Q: The target is a restriction endonuclease domain-containing protein from Cyanobacteriota.

Target sequence: MLLTATDAGQIALEFLMVDWNISEYDREWFTIFNSRLIGECWYIVELGVAGFPDRWFIQVYDTGACDPDYTFISPIRGSDGYVDLIDLPQLVAEVLVSERNSR

Starting minibinder: SLKFRLRVYLVPKENHDPDTDEFYNGVLVFDEIVDRLQDAFNQAWDTVDELEAKGLFTGDHVVVVRVDVDGEGLTTYVIEAQ

Backbone model:
Amino acid sequence: MLLTATDAGQIALEFLMVDWNISEYDREWFTIFNSRLIGECWYIVELGVAGFPDRWFIQVYDTGACDPDYTFISPIRGSDGYVDLIDLPQLVAEVLVSERNSR
Amino acid sequence: SLKFRLRVYLVPKENHDPDTDEFYNGVLVFDEIVDRLQDAFNQAWDTVDELEAKGLFTGDHVVVVRVDVDGEGLTTYVIEAQ
């Protein structure tokens, strides 16, 4: 019955993977950086790709439901493309490009 | 409900440690509480756009963004000039 911070982190990660249709093999590139209980009833989970400054902040209620209106941030400004992404798997890089461009 | 405090600083690059994001002698250009995390990040970008439009945010500076939730640090990140 009790949702832990670790549970919330895994729930948020799965939500993001499903939202972007990320394969089982590419999921290893995504990292749970933090999961913390806020007030009494929900968590803020911070996800990202290790080595990159981009972050997803996903709210997970104590019921296990995710708020689909998550927040994505990146300090990277791309006028001519995103050369920092060149060494990532194509699908991971495409997710970051799409999120950076939709902000 | 939750309260997010957004602080936006304009910081000379020489006063910013890129490894820790600590800094000194920054100018606090925005400091308000907002109800939604997305609104805090949108406002941070709006503040950056305003600084650029005024010619205040150039390659000699960085912008440091700090967001707290309920008085505790949530994230700090740095935006560089284009």
């Amino acid at each position: 019955m009790l949702l832990t911070a670790t549970d919330a982190g895994q729930i948020a990660l799965e939500f993001l993977m499903v939202d972007w249709n990320i394969s089982e093999y590419d999921r290893e590139w995504f990292t749970i950086f933090n999961s913390r209980l806020i007030g009494e009833c929900w968590y803020i989970v911070e996800l990202g790709v290790a080595g990159f400054p981009d972050r997803w902040f996903i709210q997970v209620y104590d019921t296990g439901a995710c708020d689909p209106d998550y927040t994505f941030i990146s300090p990277i400004r791309g006028s001519d493309g995103y050369v920092d992404l060149i060494d990532l798997p194509q699908l991971v890089a495409e997710v970051l490009v799409s999120e950076r461009n939709s902000r | 409900s939750l309260k997010f405090r957004l602080r936006v600083y304009l910081v000379p690059k020489e006063n910013h440690d890129p490894d820790t994001d600590e800094f000194y002698n920054g100018v606090l250009v925005f400091d308000e509480i907002v109800d939604r995390l997305q609104d805090a990040f949108n406002q941070a970008w709006d503040t950056v756009d305003e600084l650029e439009a005024k010619g205040l945010f150039t390659g000699d500076h960085v912008v440091v963004v700090r967001v707290d939730v309920d008085g505790e640090g949530l994230t700090t990140y740095v935006i560089e000039a284009q």

A: All structures and changes in binding described here are predicted, not measured.

Q: What do the binder replacements T58D, G73Y and V78A mean for target engagement?

A: Probably little change, so the start remains the working design. Binder position 73, in the fourth strand, keeps its hydrogen bond to target R36, plausibly because that bond uses the backbone. Binder loop position 58 makes no lasting contact either way, and A78, like the valine, only grazes target P75.

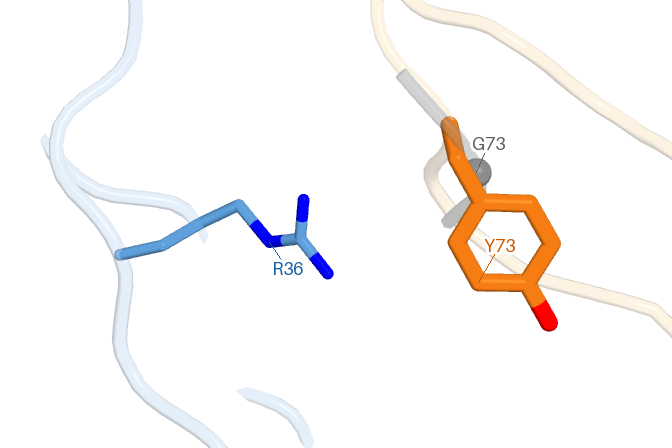
G73Y beside target R36, with the old side chain gray, the new one orange and the target blue. Throughout, dashed lines are the polar contacts of just the one model drawn; the text goes by what most predictions agree on, which may be fewer bonds.

Q: Are L2W, T75F and Y77W expected to enhance or reduce affinity?

A: They are expected to reduce it. Binder W2 still rests on target I38 and W42. In the fourth strand, F75 reaches target I73 as well as F57, while W77 leaves target I73 for S74 and P75. Binder F41 loses target F57 and T71. The larger rings may disturb the fit, though none can be blamed alone.

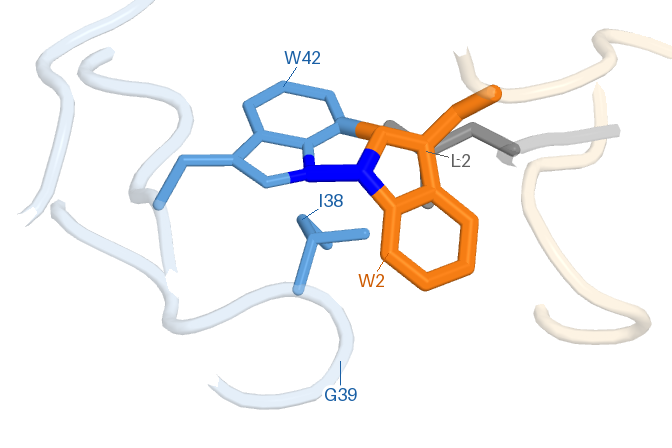
L2W with target I38, G39 and W42.

Q: How does a design with L2G, L74P and Q82M compare with the working design?

A: It probably underperforms it by far, and no reliable bound structure emerges. Originally, binder L2 covers target I38 and W42, L74 meets target F57, and Q82 meets target R77. Glycine removes a hydrophobic side chain and proline may distort the fourth strand, so either could contribute.

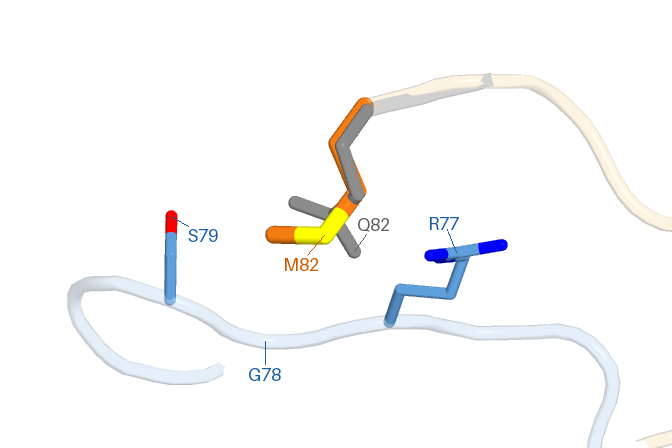
Q82M overlaid on the earlier pose, with target R77, G78 and S79.

Q: Predict the consequence of L2F, W45K and D70L for engagement.

A: Probably much weaker engagement, with the binder's placement uncertain. Binder W45, on the helix, normally lies against target R77, and lysine would put a positive charge beside that arginine. Repulsion is plausible, but the loop replacements near target I38 may also matter.

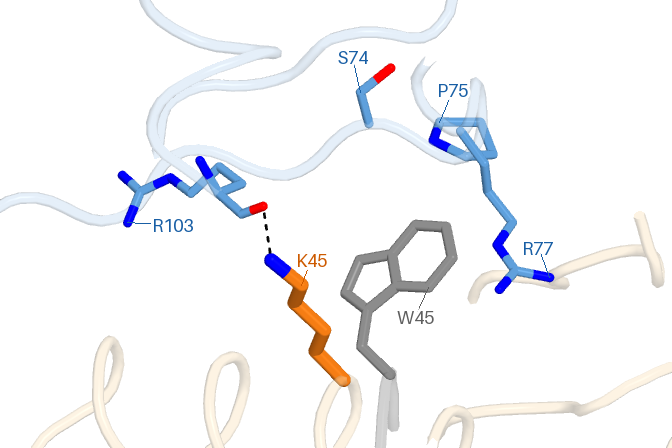
W45K with target S74, P75, R77 and R103.

Q: Would Q38H with L74S be affinity-enhancing or affinity-reducing?

A: The pair is expected to be strongly reducing, and the new contacts cannot be trusted. Binder Q38 originally hydrogen-bonds from the helix to target T71, which histidine may not reproduce. Serine at binder position 74 offers little hydrophobic surface for target F57.

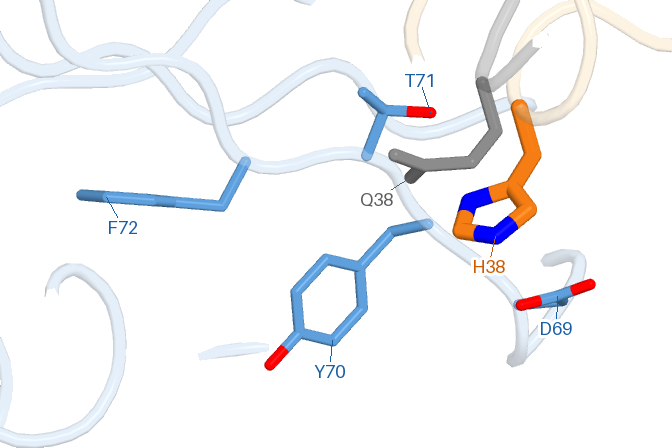
Q38H with target D69, Y70, T71 and F72.

Q: Evaluate Q38L, L74M and Y77F against the working design.

A: This design probably falls far short and has no dependable docking arrangement. The two strand replacements are conservative, retaining hydrophobic groups where the binder meets target F57 and I73. Leucine, however, removes the polar side chain beside target T71. That is one possible cause, but it is not isolated.

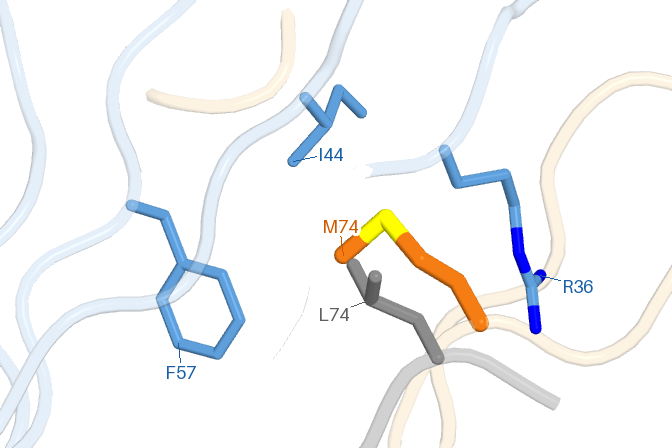
L74M with target R36, I44 and F57.

Q: What happens to engagement with F4E, Q38A and Q82M?

A: It probably weakens greatly, leaving the binding geometry unresolved. Binder F4, in the first strand, sits against target I44, a poor partner for charged glutamate. The other replacements remove amide groups near target T71 and R77, so several losses may combine.

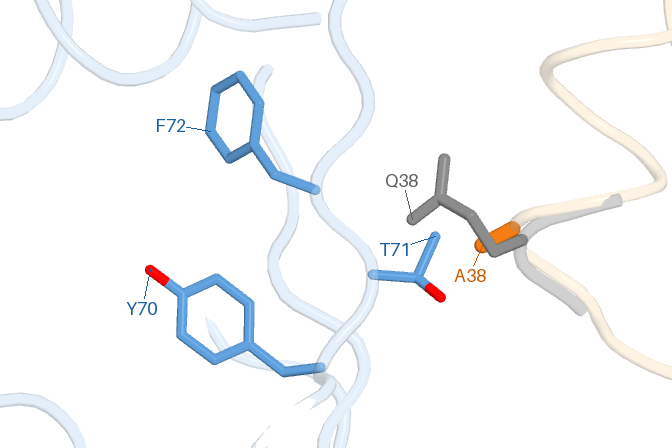
Q38A overlaid on the earlier pose, with target Y70, T71 and F72.

Q: Should L37T, I79M and Q82T raise or lower affinity?

A: They are predicted to lower it sharply, with no convincing complex. Binder L37 normally reaches from the helix to target F57 and T71, and threonine is shorter, more polar and less suited to helices. The other replacements could disturb contacts with target P75 and R77.

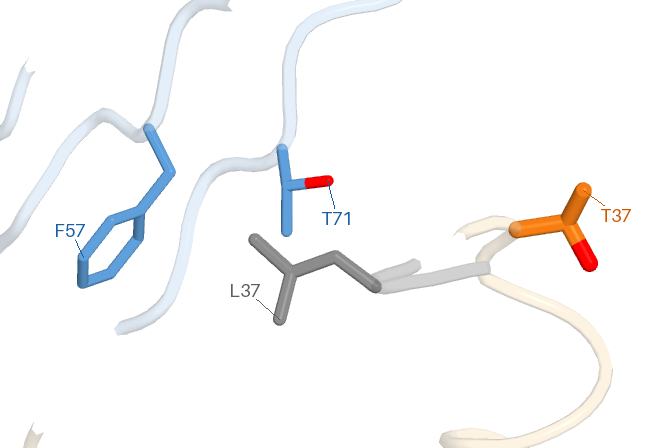
L37T overlaid on the earlier pose, with target F57 and T71.

Q: How do V69N, V78I and I79V fare against the working design?

A: They probably do far worse, and where the binder sits is unclear. Binder V69, in the third strand, originally touches target I38, which polar asparagine may suit poorly. Shortening binder I79 could also loosen its contact with target P75, a residue that binder V78 only brushes.

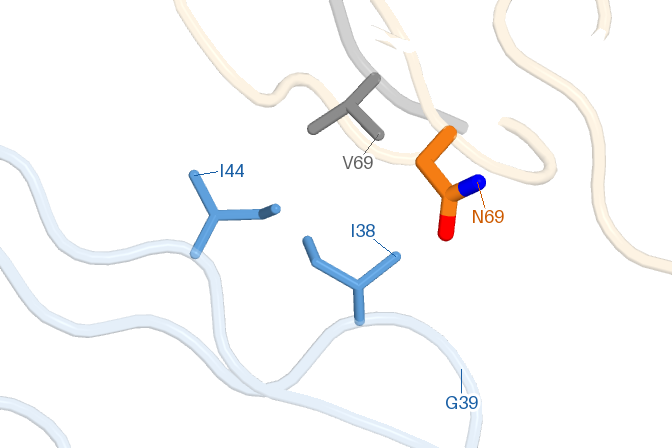
V69N with target I38, G39 and I44.

Q: Predict the effect of L2Y and Q82D on engagement.

A: Probably no real change, so neither is carried forward. Binder Y2 covers target I38 and W42 as leucine does. At the other terminus, D82 stays against target R77 and adds a hydrogen bond to target S79, while binder R36 gains a salt bridge to target D69. These extra polar contacts bring no evident advantage.

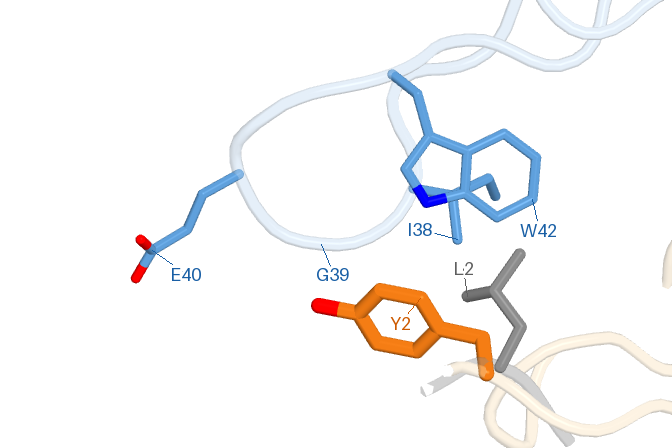
L2Y with target I38, G39, E40 and W42.

Q: Are W45Y and V78F expected to enhance or reduce affinity?

A: They are expected to reduce it. Binder Y45 gives up tryptophan's contact with target R77, instead meeting target R103 and hydrogen-bonding to the backbone of target S74. Binder F78 settles against target P75. Losing the broad indole surface against arginine may outweigh these gains, although the bulkier F78 could also be responsible.

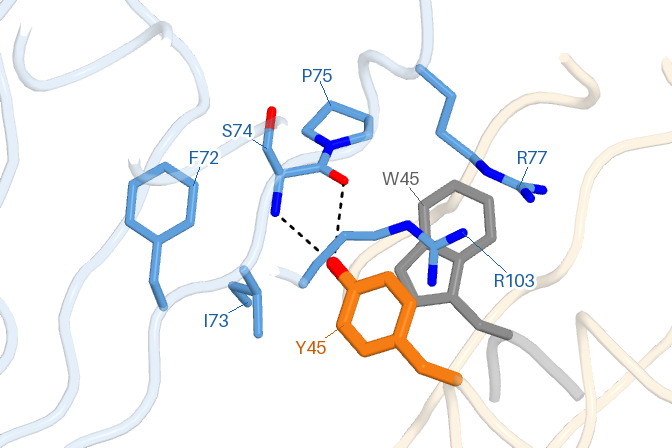
W45Y with target F72, I73, S74, P75, R77 and R103.

Q: Evaluate Y24T and V67I against the working design.

A: This design probably outperforms it by a wide margin and becomes the working design. Binder I67, in the third strand, is one carbon larger than valine and just reaches target I73. Binder loop position 24 has no stable contact before or after.

Along the binder helix, L37 gains target I73, W45 hydrogen-bonds to the backbone of target S74, and D49 forms a salt bridge with target R77, while F41 leaves target F57 and T71. This suggests an indirect adjustment in how the binder sits, which cannot be credited to either replacement alone.

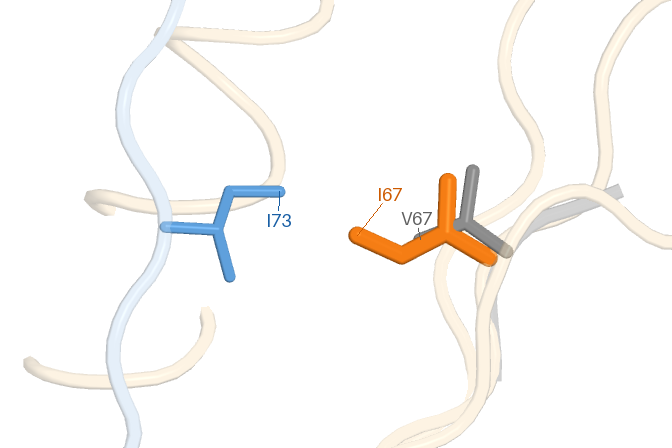
V67I with target I73.

Q: On that background, what do Y77W and V78I do to engagement?

A: They probably weaken it greatly. Binder W77 keeps tyrosine's contacts with target I73 and P75 and adds S74, while binder I78 still only skims target P75. However, binder L37 loses target I73, and binder I79 loses target P75. Both designs containing Y77W fare worse, hinting that the larger ring displaces neighboring packing.

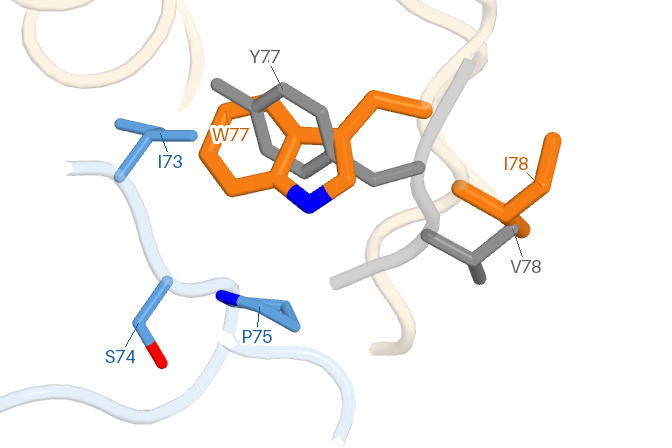
Y77W and V78I with target I73, S74 and P75.

Q: Would L2I, L37K and F41L raise or lower affinity?

A: A large reduction is expected, with no trustworthy bound arrangement. Binder L37 lies against target F57, T71 and I73, so lysine would bring a charge into largely nonpolar surroundings. That seems the likeliest cause, since the other two replacements stay hydrophobic.

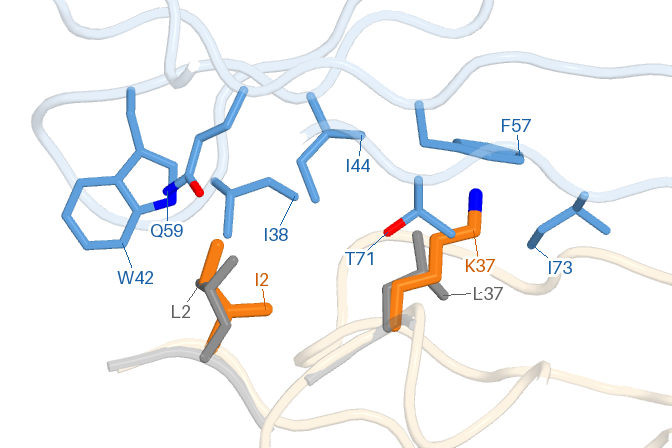
L2I and L37K overlaid on the earlier pose, with target I38, W42, I44, F57, Q59, T71 and I73.

Q: How do L2P, F41I and V78A compare with the working design?

A: They probably outperform it, and all three join the working design. Binder P2 retains target I38 and W42 and may stiffen the terminal loop. On the helix, I41 keeps target I73 but releases target R103, while in the strand A78 remains marginal to target P75.

Binder E80 gains a backbone hydrogen bond to target R77, and binder Q82 bonds to target S79, although binder L37 and W45 lose some contacts. Smaller side chains may let the binder's tail settle closer, but the individual contributions are unknown.

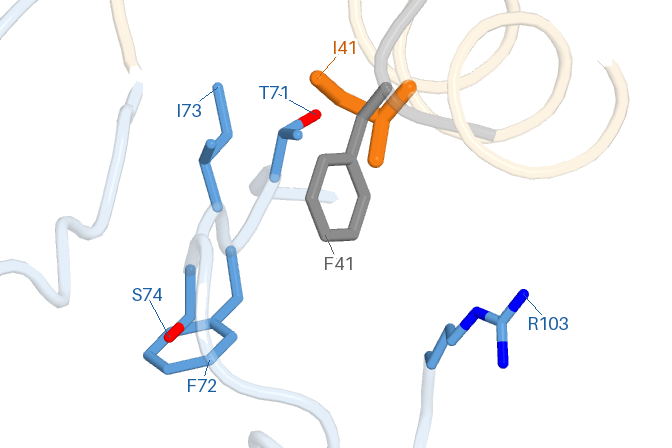
F41I with target T71, F72, I73, S74 and R103.

Q: Predict the consequence of D70F and E80Y for engagement.

A: Probably much weaker engagement. In a binder loop, F70 rests on target I38, which aspartate hardly reaches, but binder P2 loses that same residue, suggesting competition for one surface. The backbone hydrogen bonds from binder position 80 to target R77 and from binder Q38 to target T71 also disappear.

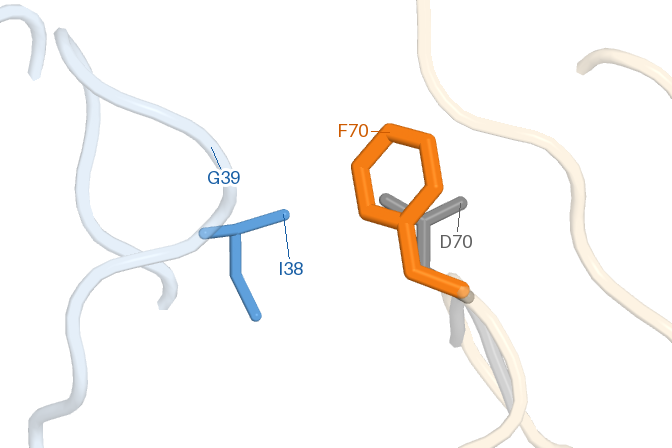
D70F with target I38 and G39.

Q: Which design ranks highest overall?

A: The one carrying L2P, Y24T, F41I, V67I and V78A. It is predicted to bind far better than the start, and its interface is modelled with confidence.

Its sequence: SPKFRLRVYLVPKENHDPDTDEFTNGVLVFDEIVDRLQDAINQAWDTVDELEAKGLFTGDHVVVVRIDVDGEGLTTYAIEAQ

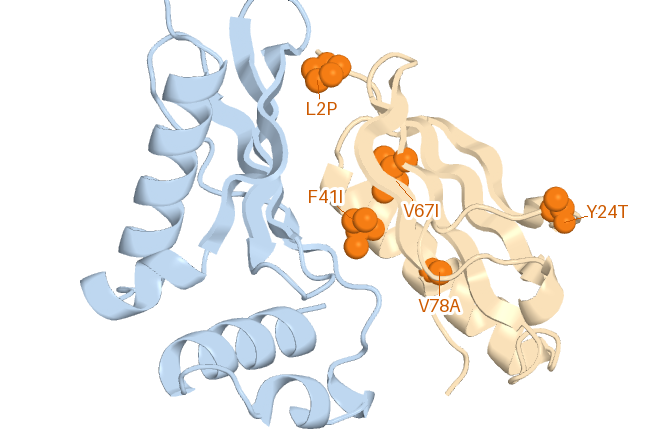
The whole complex, with the target pale blue, the binder pale orange and side chains that differ from the start as orange spheres.

Q: What does this target want from a binder?

A: The predictions favor moderately sized hydrophobic groups over the target's strands: binder P2 and V69 at target I38, binder L37 and L74 at target F57, and binder I41 and Y77 at target I73. Binder position 2 also covers target W42 and appears to accept several shapes. Binder T24 and I67 are favored as a pair despite little direct contact.

Around that patch, they favor binder W45 against target R77 and R103, with the acidic binder residues E52 and D49 pairing with those arginines. Hydrogen bonds from binder Q38, G73, E80 and Q82 reach target T71, R36, R77 and S79, respectively, mostly through backbone groups.

They disfavor charged or polar replacements at binder positions 4, 37, 69 and 74, proline in the fourth strand, replacing Q38 or W45, and extra bulk at 70 or 77. Because every design changes several residues together, each of these preferences is an inference.